The site on this DUF2384 domain-containing protein from a Gemmatimonadota bacterium mixes aromatic and aliphatic side chains with charged groups and a stretch of loop. A binder has to cover the oily surface without cutting polar atoms off from water and leaving them unpaired. The candidate here is a 63-residue minibinder. All structures and binding outcomes below are computer predictions, not measurements.

Target sequence: MTIATTAPLGETAQILGVRYRLHNGFDLIEMSNRGIARSELIKLAEYLAISPGQLIRLLPISERTVQRHGDAKPFSRAVSEQVIQIASVAARGVAVFEDRDHFLYWLKQPCVALGNKVPLELLNSRFGADIVLNELGRIEHGVFA

Starting binder: MLSEEEKEAVRKYLRPFAPLIRKKVREAGGDPEVQRRAALNKWLILQGYENPEDYDFLLKEIE

In silico complex, binder last:
């Protein structure tokens, strides 16, 4: 399952604070090509209620490299895609729980169904994001349906 | 068989689910106690817990 076509695109854009409309997955590709700047990274960290440092640990970039990065300079495509992916997972998770704080609590605690792994920590890779999305789908259809 | 610490850990784990479970129980109609028990059993099985009868202490969390 890909996150681009099943995530609430409007909510993803709002989480990142971008002002243009996202209609489909091709718009996510274009956003990743333009690149995410520091302000979008900060907004995502604020939305998740984690520090920017905690968020950077989920990204394919070192803290040293971020420290040297210009505030207005877009991050690489790889970093930008990861930021967008995390925002999309968050948009999906909030939709499933119908509450940001309940989703964030779930996101940050060991998850029994995932062998006590913490879902937030799985968001450091595409494979981990897919595992989290699959579990959100199981919750939506198995618990809330 | 569950310690008080283990019971509290499960309560905390259930809490983000509880509001929507309660909503689903209300929407289902019929006997609320039957619906709460059915919903709790589904949640326990989905998470991978065994022996749902050991978790009756959770029923009040979804009342």
């Amino acid at each position: 399952m890909t996150i681009a076509t099943t995530a609430p695109l409007g909510e993803t854009a709002q989480i990142l604070g971008v002002r243009y409309r996202l209609h489909n997955g091709f718009d996510l590709i274009e956003m990743s090509n333009r690149g995410i700047a520091r302000s979008e990274l900060i907004k995502l960290a604020e939305y998740l209620a984690i520090s920017p440092g905690q968020l950077i640990r989920l990204l394919p970039i070192s803290e040293r490299t971020v420290q040297r990065h210009g505030d207005a300079k877009p991050f690489s495509r790889a970093v930008s895609e990861q930021v967008i992916q995390i925002a999309s997972v968050a948009a999906r998770g909030v939709a499933v729980f119908e509450d940001r704080d309940h989703f964030l609590y779930w996101l940050k605690q060991p998850c029994v169904a995932l062998g006590n792994k913490v879902p937030l920590e799985l968001l450091n890779s595409r494979f981990g994001a897919d595992i989290v999305l699959n579990e959100l789908g199981r919750i939506e259809h198995g618990v809330f349906a | 068989m569950l310690s008080e610490e283990e019971k509290e850990a499960v309560r905390k784990y259930l809490r983000p689910f509880a509001p929507l479970i309660r909503k689903k129980v209300r929407e289902a109609g019929g006997d609320p106690e039957v619906q709460r028990r059915a919903a709790l059993n589904k949640w326990l099985i989905l998470q991978g817990y065994e022996n749902p009868e050991d978790y009756d202490f959770l029923l009040k969390e979804i009342e």

In the starting design, which serves as the first lead, helix 1 lies against the target's Phe97, His102, Tyr105, Trp106 and Phe144 and reaches the loop around Val112. The binder's helix 2 meets the target helix carrying Arg138, Ile139 and Val143.

## Leu46 to histidine

The first variant has histidine in place of Leu46, a helix 2 residue that rests on the target's Arg138, Ile139, Gly142 and Val143 and hydrogen-bonds to Arg138 through its backbone. The swap is predicted to be tolerated, with no clear gain, so leucine stays. Histidine hydrogen-bonds to target Glu135, and the binder's Gln47 to the backbone of target Ala113, but helix 1 loses some packing on Val143 and Phe144. The gains and losses may cancel.

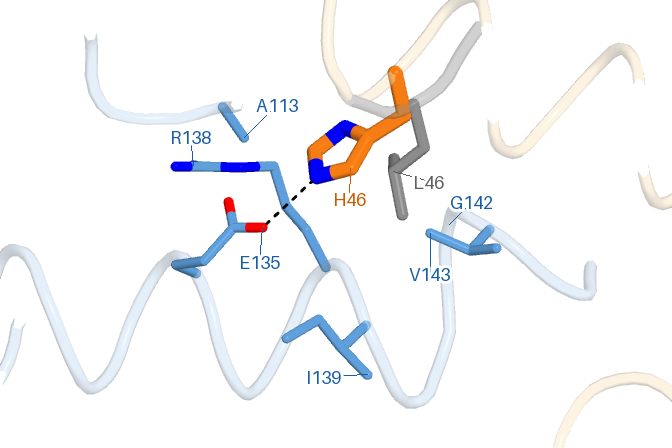
Histidine (orange) in place of Leu46 (gray), with target residues including Glu135, Arg138 and Val143 in blue. In every panel, a dashed line is a polar contact in that particular model; some don't hold up in repeat predictions, and the text doesn't count them.

## Tyr13 to leucine

Leucine goes in place of the binder's Tyr13, which leans on Cys111 and Val112 in the target loop. The modelled interaction gets weaker. Leucine only grazes Pro110 and Val112, and the binder's Tyr49 loses its hold on Val112. The smaller side chain probably covers less of the loop and offers nothing in exchange.

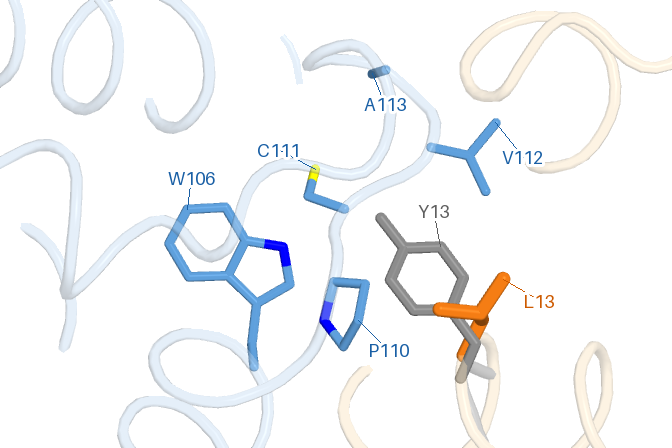
Leucine in place of Tyr13, beside target Pro110, Cys111 and Val112.

## Tyr13 to glutamine

This variant puts glutamine in place of Tyr13, again removing the ring that lies on target Cys111 and Val112. It ranks far better and becomes the current lead. Glutamine still touches Val112 and hydrogen-bonds to the backbone of Pro110 and Val112, while the binder's Arg15 now engages target Tyr105. Loops often leave backbone polar groups available, and pairing with them seems to be worth more here than covering them.

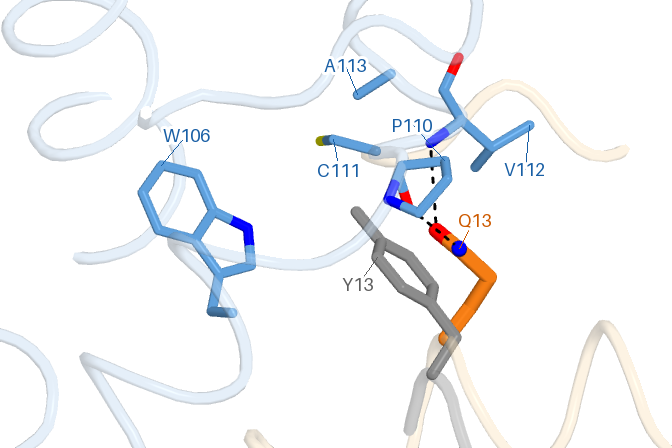
Glutamine in place of Tyr13, with the target loop from Pro110 to Ala113.

## Gln47 to methionine

With Gln13 carried forward, methionine is tried in place of Gln47, a helix 2 residue touching target Val112. The variant ranks far lower, and no reliable bound arrangement emerges. A polar amide may matter beside this loop, but there are no dependable contacts to show why.

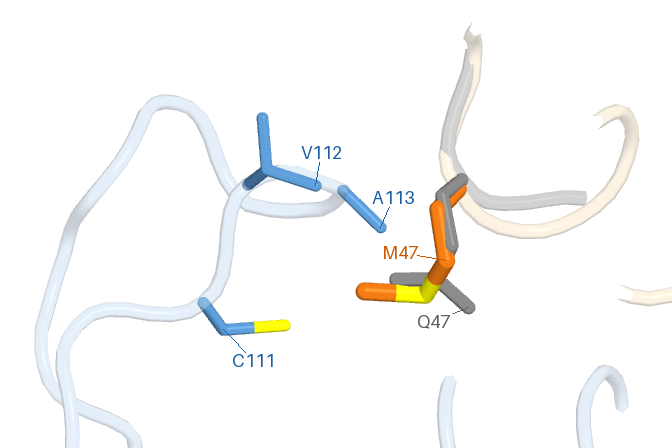
Methionine in place of Gln47, laid onto the earlier design's pose near target Cys111, Val112 and Ala113.

## Leu20 to methionine

On helix 1, methionine stands in place of Leu20, which contacts the target's Phe97, Glu98 and Phe144. This is predicted to weaken binding. Methionine keeps Glu98 and Phe144 but loses Phe97, suggesting that a branched side chain fills this spot better than a flexible, unbranched one.

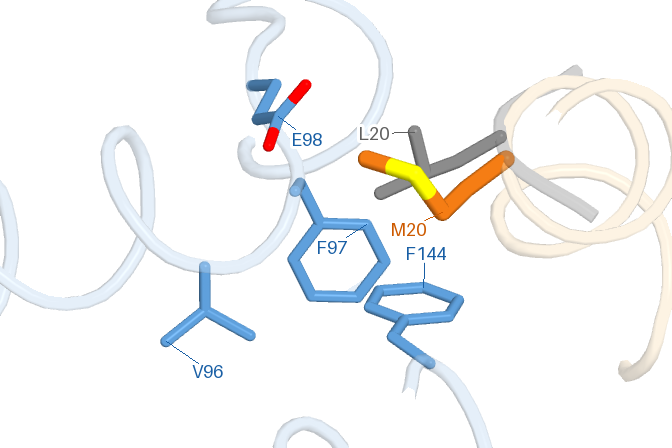
Methionine in place of Leu20, near target Phe97, Glu98 and Phe144.

## Phe17 to tyrosine

Tyrosine in place of the binder's Phe17 adds a hydroxyl to a ring seated among target Phe97, Trp106, Ile139 and Phe144. The ranking is essentially unchanged, and the current lead keeps phenylalanine. Tyrosine preserves the packing and adds a hydrogen bond to Trp106, which may only repay the cost of taking the hydroxyl out of water.

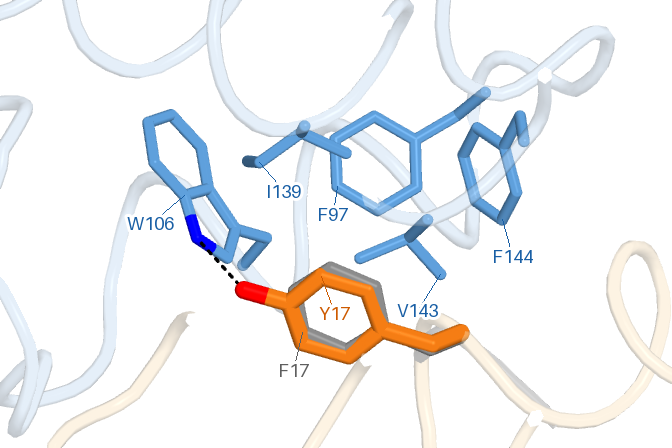
Tyrosine in place of Phe17, among target Phe97, Trp106, Ile139 and Phe144.

## Gln13 to glutamate

Next comes glutamate in place of Gln13, the binder residue that hydrogen-bonds to the target backbone at Pro110 and Val112. The swap is predicted to be severely damaging. Contact with Val112 survives, but the hydrogen bonds vanish. Glutamate has nearly glutamine's shape, yet its charged side chain cannot donate a hydrogen bond, so the loop probably needs a donor for its backbone carbonyls.

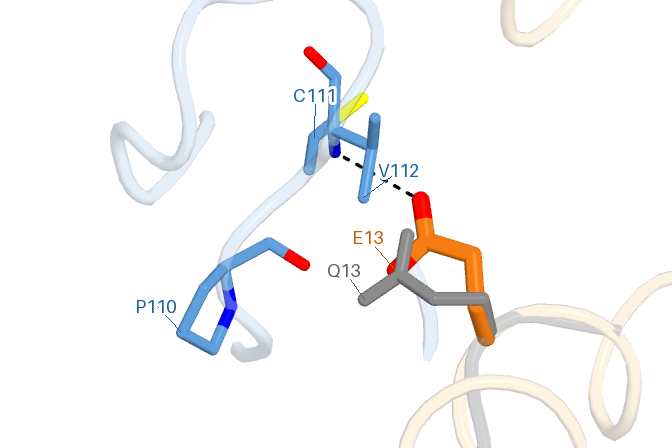
Glutamate in place of Gln13, beside target Pro110, Cys111 and Val112.

## Tyr49 to glutamate

In a binder loop, glutamate goes in place of Tyr49, whose ring rests on target Val112. The modelled interaction gets much weaker. Glutamate finds no lasting partner, and the binder's Arg15 lets go of target Tyr105. A carboxylate is presumably a poor substitute for a ring against valine's hydrocarbon surface.

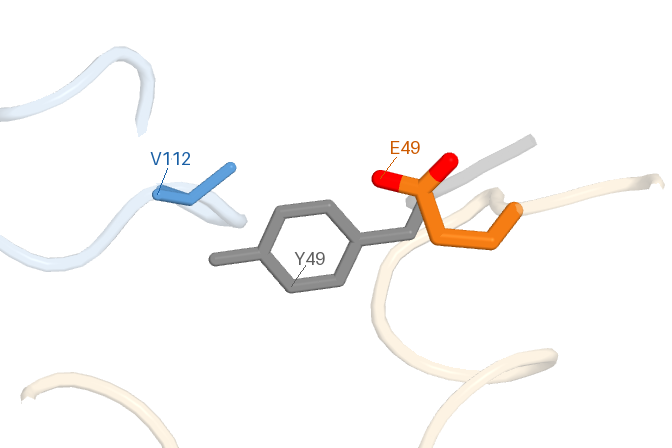
Glutamate in place of Tyr49, with target Val112.

## Pro16 to tyrosine

Here the binder has tyrosine in place of Pro16, which nestles against the target's His102, Tyr105 and Trp106. It ranks far worse and cannot be placed on the target with confidence. The large ring may not fit, or losing proline may reshape helix 1, but both ideas are conjecture.

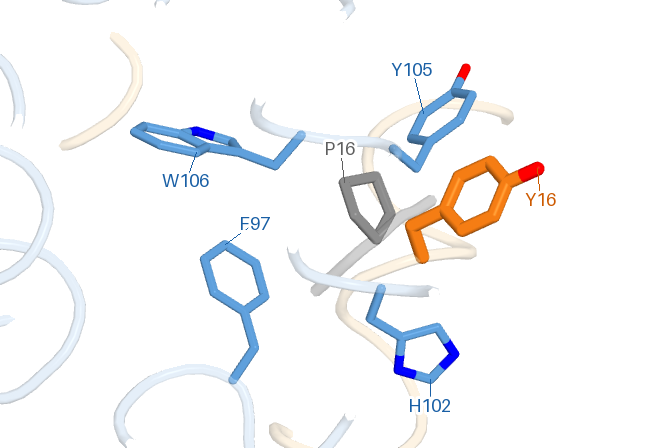
Tyrosine in place of Pro16, with target His102, Tyr105 and Trp106.

## Arg15 to tyrosine

Tyrosine now goes in place of the binder's Arg15, which lies against target Tyr105 and hydrogen-bonds to it. The swap is predicted to strengthen binding, and Tyr15 joins Gln13 in the current lead. The hydrogen bond is gone, but the new ring touches His102 as well as Tyr105. Broader packing by a less flexible side chain likely outweighs the loss.

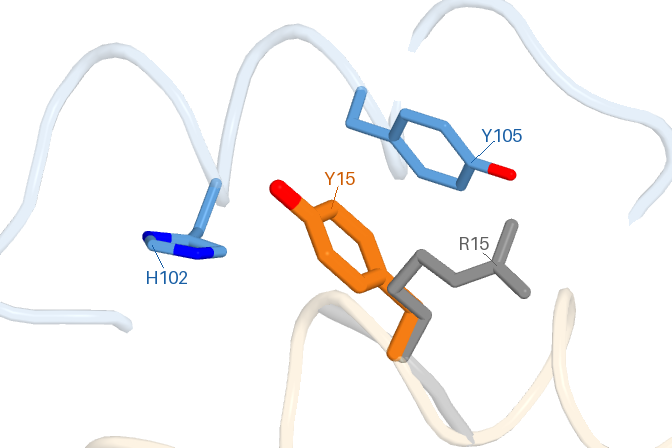
Tyrosine in place of Arg15, beside target His102 and Tyr105.

## Phe17 to arginine

Arginine in place of Phe17 changes the binder residue lying between target Phe97, Trp106, Ile139 and Phe144. This variant ranks far below the current lead. Its bound position is uncertain, though a plausible cause is the cost of burying a charge in a largely nonpolar pocket.

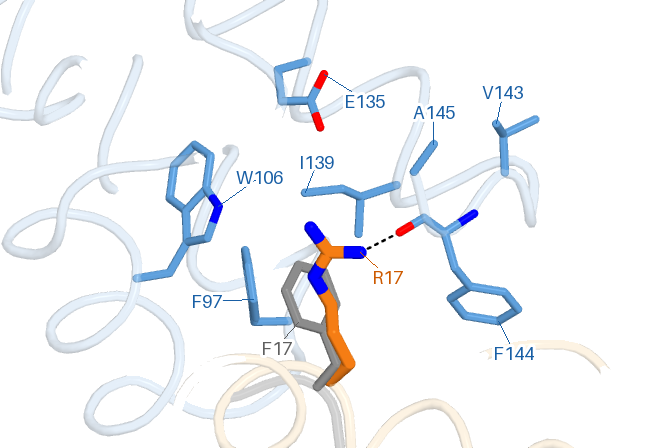
Arginine in place of Phe17, with target residues including Phe97, Trp106, Glu135 and Phe144.

## Phe17 to isoleucine

With isoleucine in place of Phe17, the same target pocket receives an aliphatic side chain. Predicted binding weakens sharply. Isoleucine reaches Phe97 and Ile139 but not Trp106 or Phe144, and the binder's Ile21 and Trp43 come away from target Val143. Being hydrophobic is apparently not enough without a ring's reach and flat face.

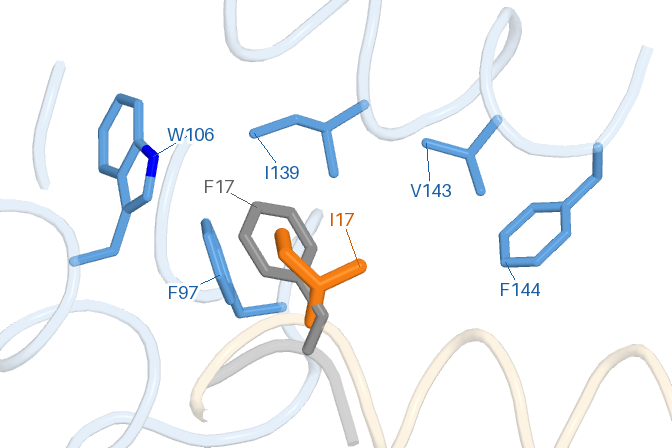
Isoleucine in place of Phe17, among target Phe97, Trp106, Ile139 and Phe144.

## Leu46 to glycine

Glycine in place of Leu46 removes the binder side chain that now covers target Arg138, Ile139 and Val143. The variant ranks lower. The backbone hydrogen bond to Arg138 persists while the packing disappears, which suggests that the side chain contributes in its own right. Glycine may also loosen helix 2.

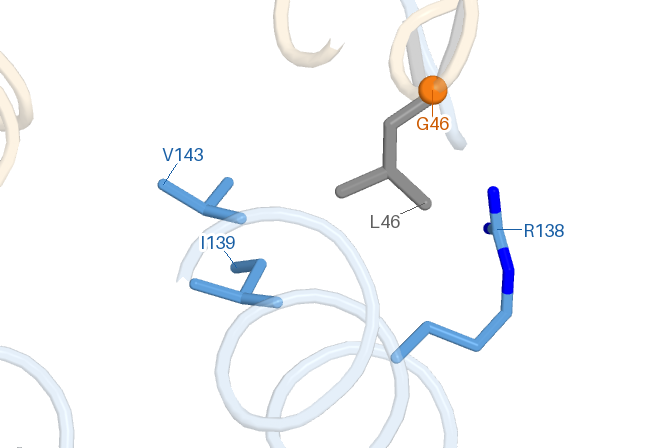
Glycine in place of Leu46, near target Arg138, Ile139 and Val143.

## Phe17 to tryptophan

Tryptophan in place of the binder's Phe17 brings a larger ring system to target Phe97, Trp106, Ile139 and Phe144. The modelled interaction holds about level, so phenylalanine remains. Tryptophan keeps those partners and adds Val96, but the binder's Ile21, Trp43 and Leu46 all lose target Val143 as other contacts form. The extra bulk seems to rearrange the interface without improving it.

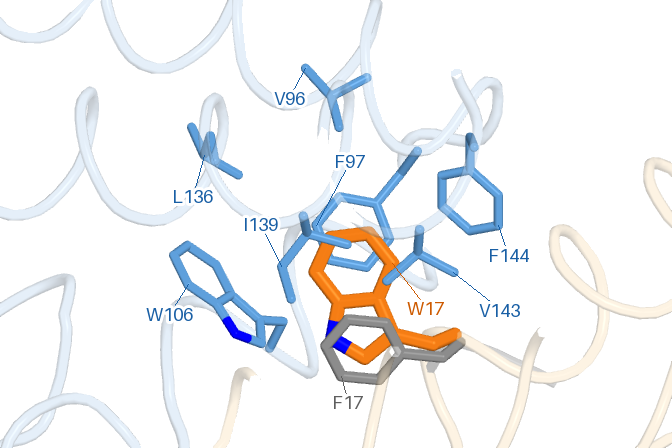
Tryptophan in place of Phe17, with target residues including Val96, Phe97, Trp106 and Phe144.

## Pro16 to valine

Valine is tried in place of Pro16, the binder's contact with target His102, Tyr105 and Trp106. The change is predicted to be strongly damaging. Valine trades Trp106 for Phe97, while the binder's Gln13 loses its hydrogen bond to Val112 and Tyr15 leaves His102. Proline may therefore position its neighbours as well as fill space.

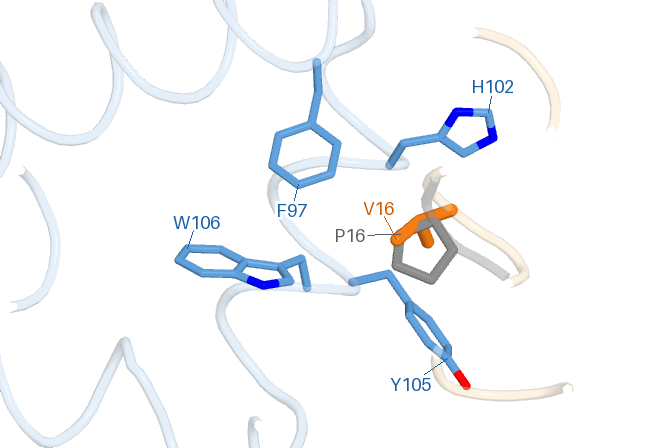
Valine in place of Pro16, among target Phe97, His102, Tyr105 and Trp106.

## Leu20 to valine

Valine in place of Leu20 shortens the binder side chain facing target Phe97, Glu98 and Phe144. It ranks about the same, and the current lead is retained. Unlike methionine, valine keeps all these contacts, consistent with branching mattering more than length here.

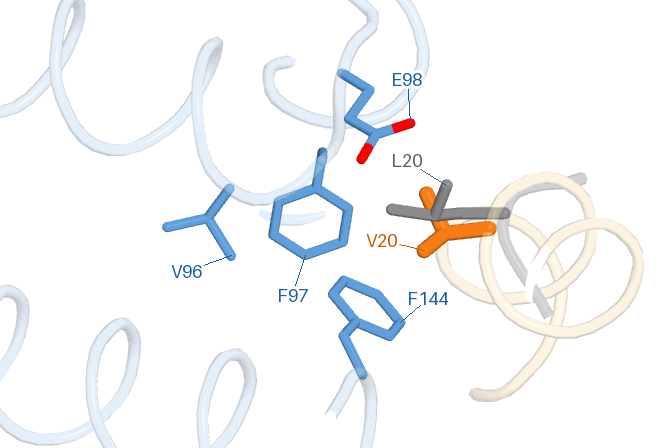
Valine in place of Leu20, near target Phe97, Glu98 and Phe144.

## What the target asks of a binder

The best design overall has glutamine in place of Tyr13 and tyrosine in place of Arg15. It ranks far better than the start, and its interface is predicted with confidence.

Final binder: MLSEEEKEAVRKQLYPFAPLIRKKVREAGGDPEVQRRAALNKWLILQGYENPEDYDFLLKEIE

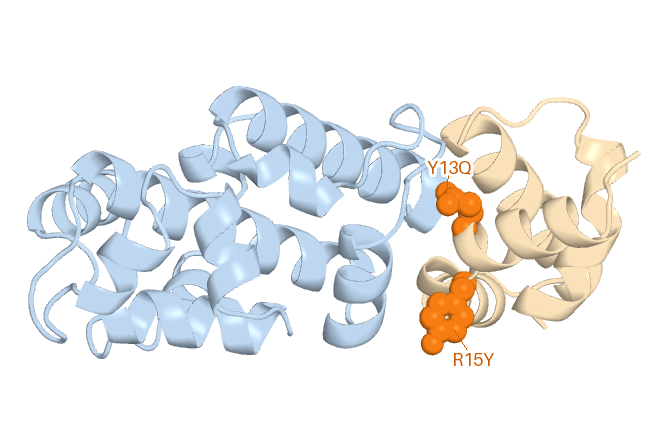
The final complex, with the target pale blue, the binder pale orange and the changed side chains, Gln13 and Tyr15, as orange spheres.

The predictions favor an aromatic ring at binder position 17, set among the target's Phe97, Trp106, Ile139 and Phe144. Phenylalanine suffices, and tyrosine and tryptophan do about as well. Around it they favor proline at 16, tyrosine at 15 against target His102 and Tyr105, and a branched hydrophobic residue, leucine or valine, at 20. Position 46 does better with a side chain that reaches target Arg138 and Val143, as leucine and histidine do.

At the target loop, the predictions favor glutamine at binder position 13, a neutral amide that can pair with the backbone of Pro110 and Val112, with the binder's Gln47 and Tyr49 kept beside Val112. They argue most strongly against glutamate at 13 or 49, arginine or isoleucine at 17, tyrosine or valine at 16 and methionine at 47, and also against leucine at 13, methionine at 20 and glycine at 46.